Target, a Big-1 domain-containing protein from Lentzea: MPVLAVVATSTTASACGAFCTGTALEARPASGTPLTLEAVLTSDGSPVAGGRVAFYTRATGPTGGEEGRLIAQATTDSSGVARHVVQRGEQALAYEGATLNGYQARFDNLDELNGVRYCSSSADGSLRG

Starting design, a 63-residue helical minibinder: GARARAARIRRALSEVAWRNFESDLRFLRENPERLGRLSRRQRRVFREPFGLTVAQLRGIVAL

Predicted starting complex, target first:
Amino acid sequence: MPVLAVVATSTTASACGAFCTGTALEARPASGTPLTLEAVLTSDGSPVAGGRVAFYTRATGPTGGEEGRLIAQATTDSSGVARHVVQRGEQALAYEGATLNGYQARFDNLDELNGVRYCSSSADGSLRG
Amino acid sequence: GARARAARIRRALSEVAWRNFESDLRFLRENPERLGRLSRRQRRVFREPFGLTVAQLRGIVAL
């Protein structure tokens, strides 16, 4: 039985506001040595350059609650890609009592970027490539 | 009232969704005439996820 129901780059459509231009974030499966996180920011299918993306862990904490810690921030390039290399690998993201489930990329546009008011968006990504 | 409704919305939203809602409120406070000229799409942005009528939205914006 083919199990290809959901094999997708983790992309979550933003909950767009009424007065902002919608965005989409793609959080690529993390890969490489050293581990590399990548997110792609687009609007209407076009890359958004200069967007600040924050990467957070996704973890289940010791009490069973969902938790996230900031890993890094990066700015999207001309292709809409924000990238961060975790120099010490996945073990740098772990902490005691928590189960690491992946990462989340967030784009929070508090001000206009290049004359456009973009909506904020987020996407979850896998750490296991 | 408007204050209680806004508080329930804040508690129900993810951080990103709240930032987008808050950005809309700020825009409407800066451009209050737009409340009378919302497009069908813009009205849907408030109605579908939040159940807000324009009158209820106006009350929240006035806070």
């Amino acid at each position: 039985m083919p199990v290809l129901a959901v094999v997708a780059t983790s992309t979550t459509a933003s909950a767009c506001g009424a007065f902002c231009t919608g965005t989409a974030l793609e959080a690529r499966p993390a890969s490489g040595t050293p581990l590399t996180l990548e997110a792609v920011l687009t609007s209407d299918g076009s890359p958004v350059a200069g967007g600040r993306v924050a990467f957070y862990t996704r973890a289940t904490g010791p009490t069973g609650g969902e938790e996230g810690r900031l890993i890094a921030q990066a700015t999207t390039d001309s292709s809409g890609v924000a990238r961060h290399v975790v120099q010490r690998g996945e073990q740098a993201l772990a902490y005691e009592g928590a189960t690491l489930n992946g990462y989340q990329a967030r784009f929070d546009n508090l001000d206009e970027l290049n004359g456009v008011r973009y909506c904020s968006s987020s996407a979850d990504g896998s750490l296991r490539g | 009232g408007a204050r209680a409704r806004a508080a329930r919305i804040r508690r129900a939203l993810s951080e990103v969704a709240w930032r987008n809602f808050e950005s809309d409120l700020r825009f409407l406070r800066e451009n209050p005439e737009r409340l009378g000229r919302l497009s069908r799409r813009q009205r849907r942005v408030f109605r579908e996820p939040f159940g807000l009528t324009v009158a209820q939205l106006r009350g929240i914006v006035a806070l």

The site comprised the target's Ala15 to Cys20 loop and a neighbouring patch of strands and loops between Arg106 and Ser122. The binder faced it mainly with helices 2 and 4. All structures and binding effects here were computed, and confirming them would take experiments.

The first mutant changed Glu15 to Phe and Asp24 to Met in helix 2. Glu15 had formed a salt bridge with target Arg106, while Asp24 had hydrogen-bonded to the backbone of target Ala18 and Phe19. It ranked far lower than the starting design, which remained the current lead. No reliable binding mode emerged, possibly because hydrophobic side chains cannot replace those polar interactions.

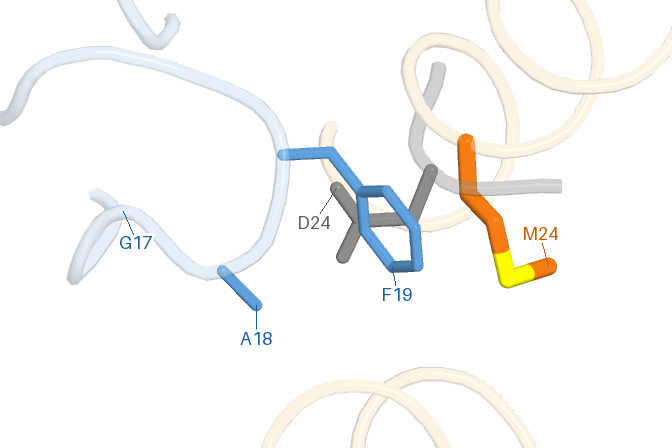
Asp24 to Met beside target Gly17, Ala18 and Phe19, with the old side chain gray, the new one orange and target residues blue. These views use one predicted model apiece and draw its polar contacts as dashes; some don't hold up in repeat predictions, and the text doesn't count them.

Next came Arg19 to Leu in helix 2 and Pro49 to Thr in helix 4. Arg19 had paired with target Asp108, and Pro49 had no consistent partner. This ranked higher and became the current lead. Leu19 rested against target Asp108 and Ser120, Thr49 grazed target Ala15 and Cys16, and binder Phe50 reached target Gly17. Removing proline may have let helix 4 settle closer, though either change could have helped.

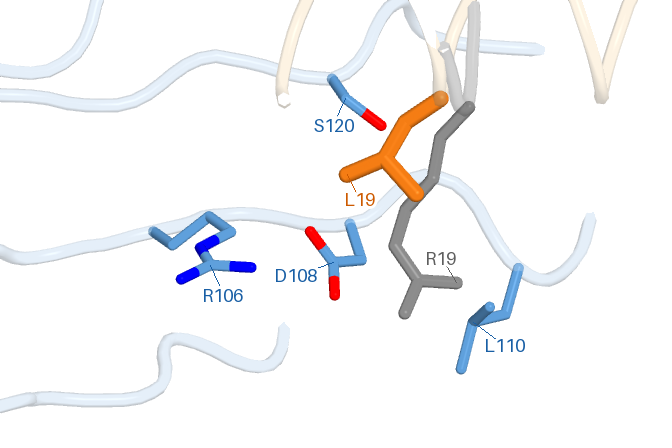
Arg19 to Leu with target Arg106, Asp108, Leu110 and Ser120.

Ile9 to Leu, Ala17 to Arg and Gln42 to Arg followed. Ile9, in helix 1, lay outside the interface, Ala17 brushed target Ala15, and Gln42 met target Ala18 and Phe19, hydrogen-bonding to the former's backbone. The mutant ranked higher, so all three were kept. Arg17 leaned more fully on target Ala15, Arg42 preserved the glutamine's contacts, and Leu9 stayed clear. Arg17's longer reach was a plausible contributor, but was not tested alone.

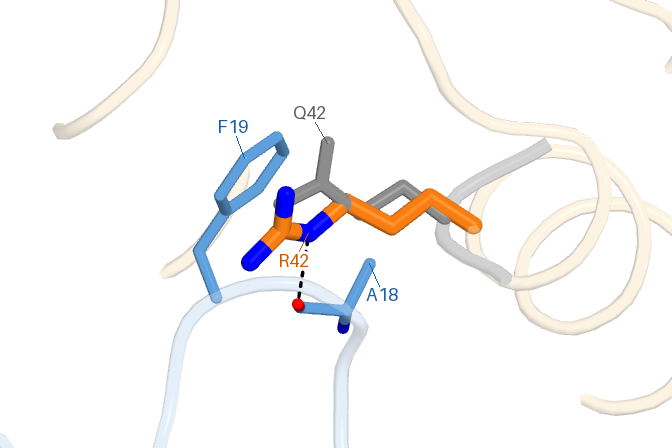
Gln42 to Arg next to target Ala18 and Phe19.

Another mutant combined Glu15 to Asp, Arg17 to Asp and Leu28 to Tyr in helix 2. The old residues had touched target Arg106 (lightly), Ala15 and Phe19, respectively. It ranked far lower and gave no dependable complex. The aspartates may have been too short, or the tyrosine too bulky beside the target's ring.

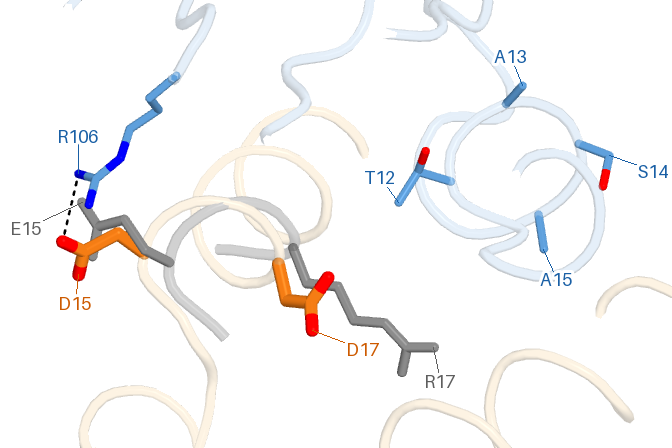
Arg17 to Asp and Glu15 to Asp near target Thr12 to Ala15 and Arg106.

Asn20 to Asp was paired with Arg42 to Lys. Asn20, in helix 2, had hydrogen-bonded to the target backbone at Ala15 and Ser120, as Arg42 had at Ala18. The pair ranked lower. Lys42 retained the arginine's contacts, whereas Asp20 kept target Ser120 and gained target Asn109 but lost the Ala15 bond. Aspartate lacks asparagine's amide donor, which could explain the drop.

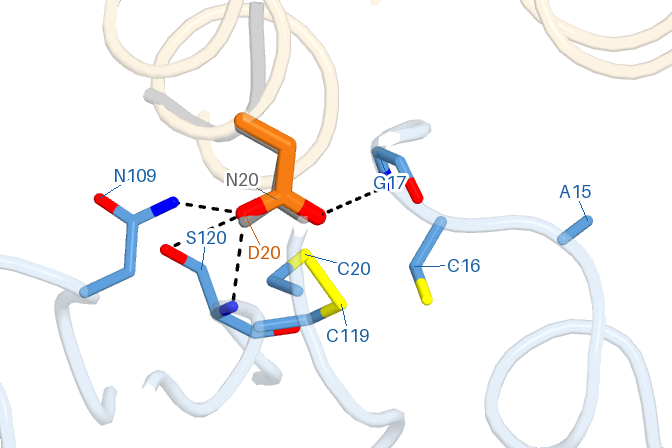
Asn20 to Asp among target Ala15, Asn109, Cys119 and Ser120.

Glu22 to Lys and Leu28 to Asn altered one helix 2 residue with no lasting target contact and one that lay against target Phe19. The result ranked far lower, with no trustworthy placement on the target. A polar amide probably made a poor neighbour for the aromatic ring, although the charge reversal could also have mattered.

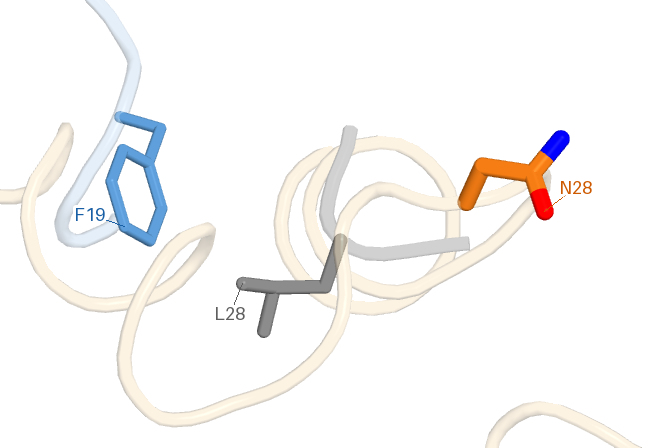
Leu28 to Asn by target Phe19, with the mutant overlaid on the earlier design's pose.

In helix 4, Val45 to Arg and Phe50 to Ser replaced residues covering target Gly17 and, for Val45, Ala18 too. This mutant ranked lower. Arg45 hydrogen-bonded to the backbone of target Gly17, but Ser50 made no stable contact and binder Thr49 left target Ala15. New polar bonding apparently did not repay the lost packing.

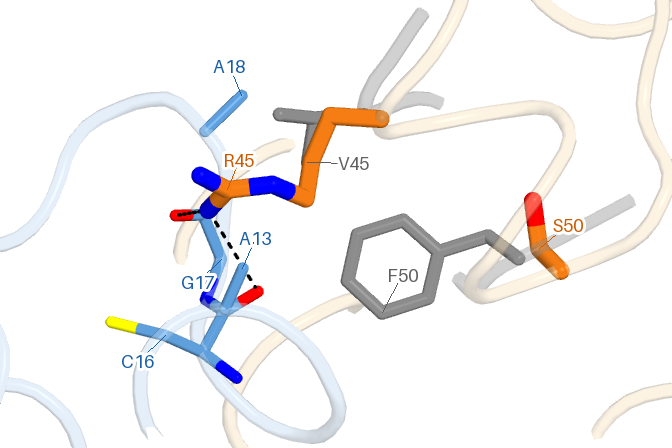
Val45 to Arg and Phe50 to Ser with target Cys16, Gly17 and Ala18.

Val16 to Thr came with Leu57 to Val. Val16, in helix 2, had sat on target Ser120, Ser121 and Ser122, while Leu57 in helix 5 was off the interface. Ranking higher, this became the current lead. Thr16 hydrogen-bonded to target Ser122 while still touching the other serines, and binder Glu30 gained a salt bridge with target Arg117. Threonine offers valine's shape plus a hydroxyl, which likely suited this polar patch, though an indirect effect of Val57 remained possible.

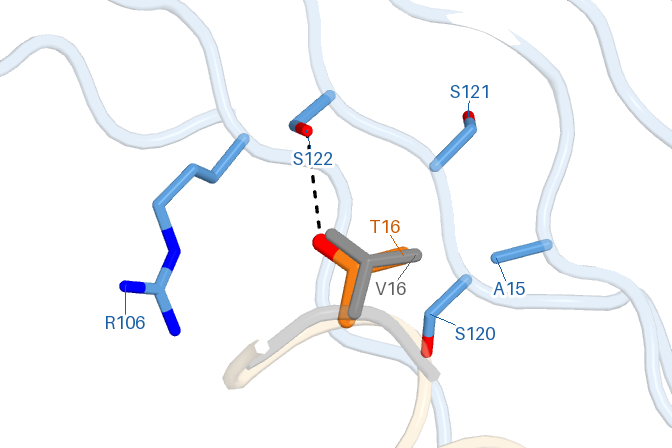
Val16 to Thr against target Ser120, Ser121 and Ser122.

Asn20 to Lys and Glu30 to Thr then replaced the backbone-binding amide and the partner of target Arg117. Together they ranked far lower. Lys20 touched target Ala15 and Cys119 without the backbone bonds, the salt bridge disappeared, and binder Thr16 came away from target Ser120 and Ser121. Lysine was probably too long to fit as asparagine had.

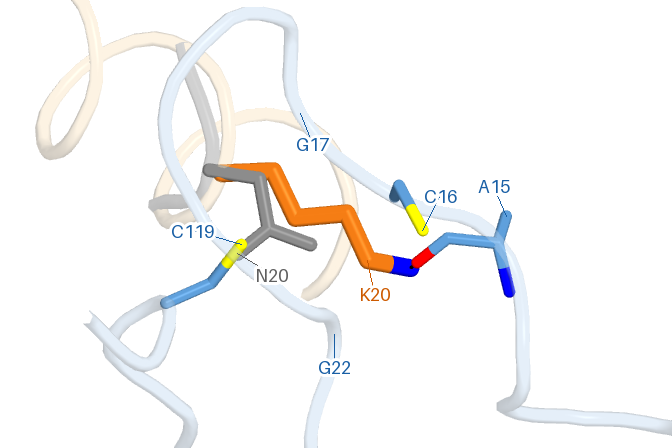
Asn20 to Lys near target Ala15 and Cys119, with the old binder overlaid on the new pose.

The next changes were Asp24 to Gly and Arg42 to Tyr, both at residues that had bonded to the target loop's backbone and lain against its Ala18 and Phe19. The mutant ranked far lower, and its binding mode was unresolved. Glycine has no side chain to accept backbone hydrogen bonds and tends to loosen helices, and tyrosine may have crowded the loop.

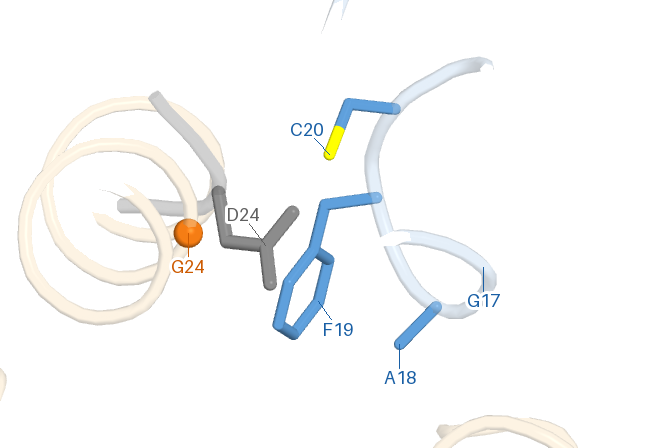
Asp24 to Gly beside target Gly17 to Cys20.

Asn20 to Ser and Val45 to Trp shortened the link to target Ala15 and Ser120 and enlarged the residue over target Gly17 and Ala18. This ranked far lower than the current lead. The binder shifted, with Trp45 spreading across target Cys16 to Ala18 and Ser20 making neither backbone bond. As with aspartate and lysine, serine seemed unable to reproduce the amide's bridge, though tryptophan's bulk could also have driven the shift.

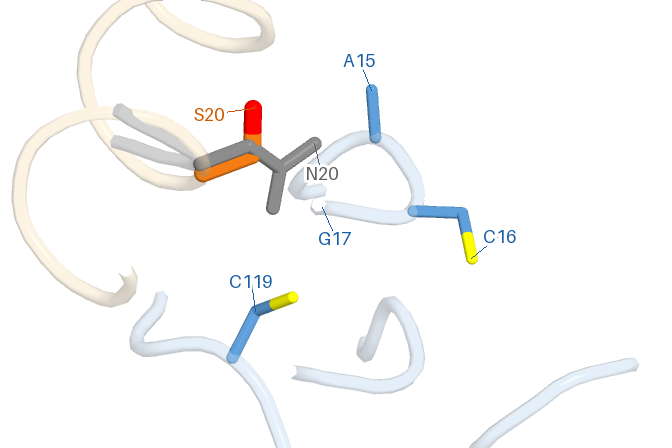
Asn20 to Ser near target Ala15 and Cys119, with the old binder superposed on the new pose.

Val45 to Ala, Phe46 to Ile and Phe50 to Pro reworked the helix 4 face that had covered target Gly17 to Phe19. The combination ranked far lower. No convincing complex was predicted, perhaps because the smaller side chains left gaps and proline distorted the helix.

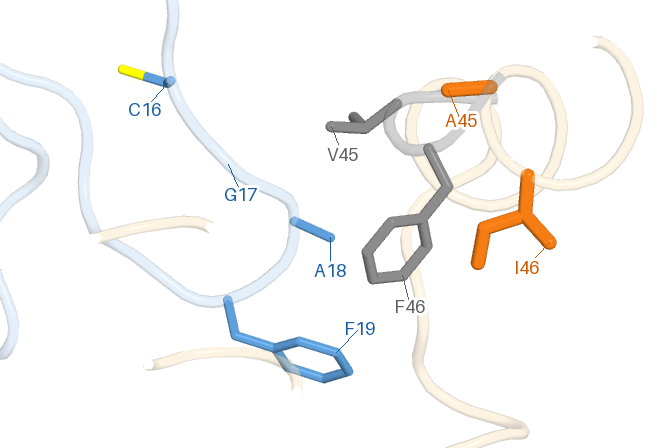
Val45 to Ala and Phe46 to Ile by target Cys16 to Phe19, overlaid on the earlier design's pose.

With Glu15 to Lys and Phe46 to Met, the original partners were target Arg106 for the glutamate and target Ala18 and Phe19 for the phenylalanine. The ranking was about unchanged, and the current lead stayed. Lys15 sat near the like-charged Arg106 but formed a salt bridge with target Asp108, while Met46 still touched target Phe19. Gains and losses may have cancelled.

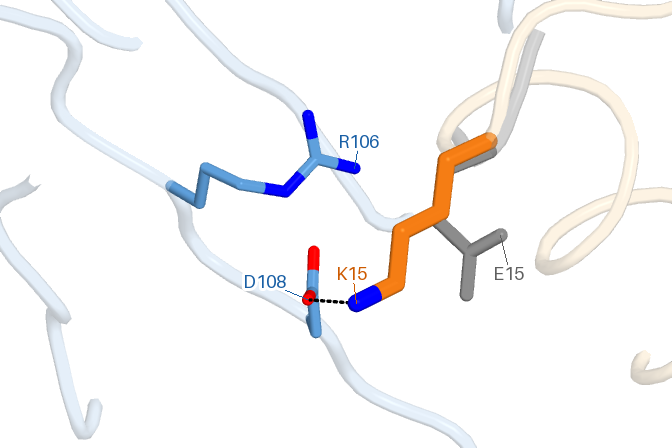
Glu15 to Lys with target Arg106 and Asp108.

Arg17 to Asn and Glu22 to Arg changed residues resting on target Ala15 and, by this stage, target Leu110. This mutant ranked lower. Neither new side chain held a contact, binder Asn20 lost its bond to target Ala15, and binder Arg26 came near target Arg117. Lost packing and charge repulsion were both plausible causes.

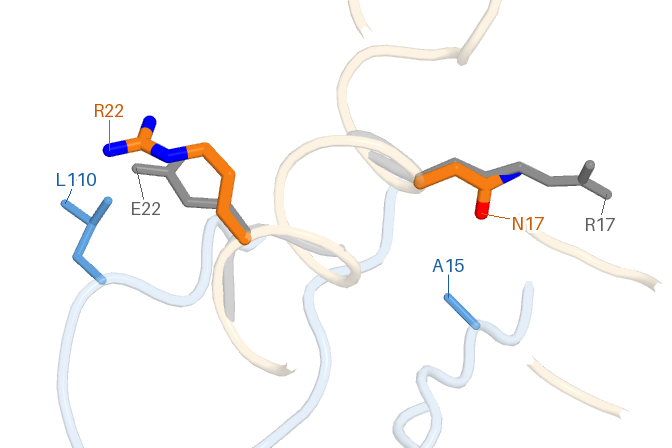
Arg17 to Asn and Glu22 to Arg with target Ala15 and Leu110.

Glu22 to Asn, Asp24 to Glu and Phe50 to Val involved the contacts with target Leu110, the Ala18 and Phe19 backbone, and Gly17, respectively. They ranked far lower, leaving the binder without a well-defined position. Every mutant replacing Asp24 had fared this way, suggesting that its length mattered as well as its charge, though each carried other changes.

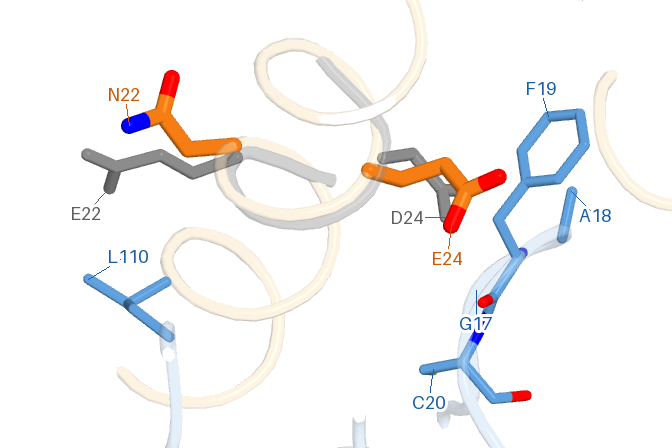
Asp24 to Glu and Glu22 to Asn near target Ala18, Phe19 and Leu110, overlaid on the earlier design's pose.

Glu15 to Ile, Glu22 to Trp and Phe27 to Leu ran along helix 2. The glutamates had met target Arg106 and Leu110, and Phe27 had touched target Phe19 and Arg117. The mutant ranked lower. All three replacements kept those neighbours, but the salt bridges from binder positions 15 and 30 vanished and binder Arg26 approached target Arg117. Removing acidic residues probably worsened the charge match.

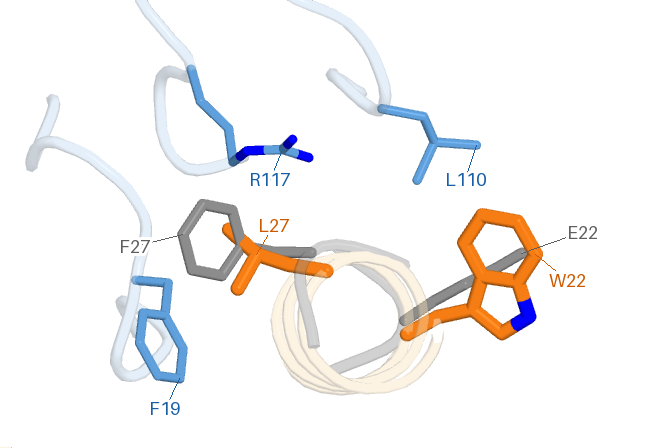
Phe27 to Leu and Glu22 to Trp with target Phe19, Leu110 and Arg117.

The best design overall came from the Val16 to Thr and Leu57 to Val mutant, which also carried Ile9 to Leu, Ala17 to Arg, Arg19 to Leu, Gln42 to Arg and Pro49 to Thr. It ranked far higher than the start, with a confidently predicted interface.

Its sequence: GARARAARLRRALSETRWLNFESDLRFLRENPERLGRLSRRRRRVFRETFGLTVAQVRGIVAL

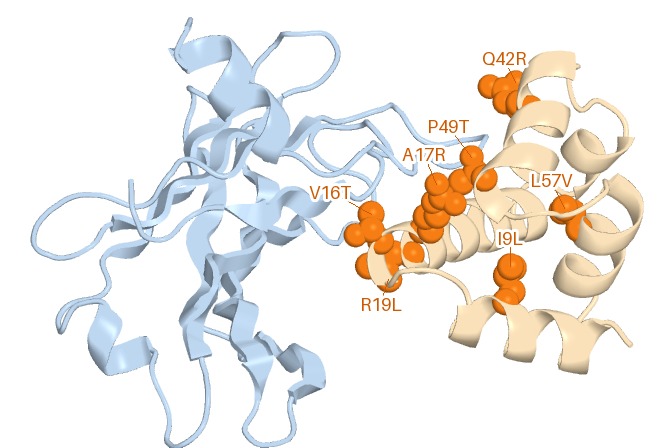
The whole final complex, with the target pale blue, the binder pale orange and side chains that differ from the start as orange spheres.

The predictions favored a binder that gripped the target's exposed backbone with short polar side chains: Asn20 bridging target Ala15 and Ser120, and Asp24 at target Ala18 and Phe19, supported by Arg42. Around these, they favored hydrophobic cover, with binder Phe27, Leu28, Leu38 and Phe46 around target Phe19, and Val45 and Phe50 over target Gly17. At the edges, the preferred design placed Thr16 on the target's serines, Leu19 by target Leu110, Arg17 and Thr49 on target Ala15, and glutamates opposite the target's arginines, although Lys15 with Met46 was tolerated. Since changes always came in groups, these preferences were inferences, but the predictions argued against replacing binder Asn20, Asp24 or Leu28, thinning helix 4's hydrophobic face, or bringing positive charge near target Arg117.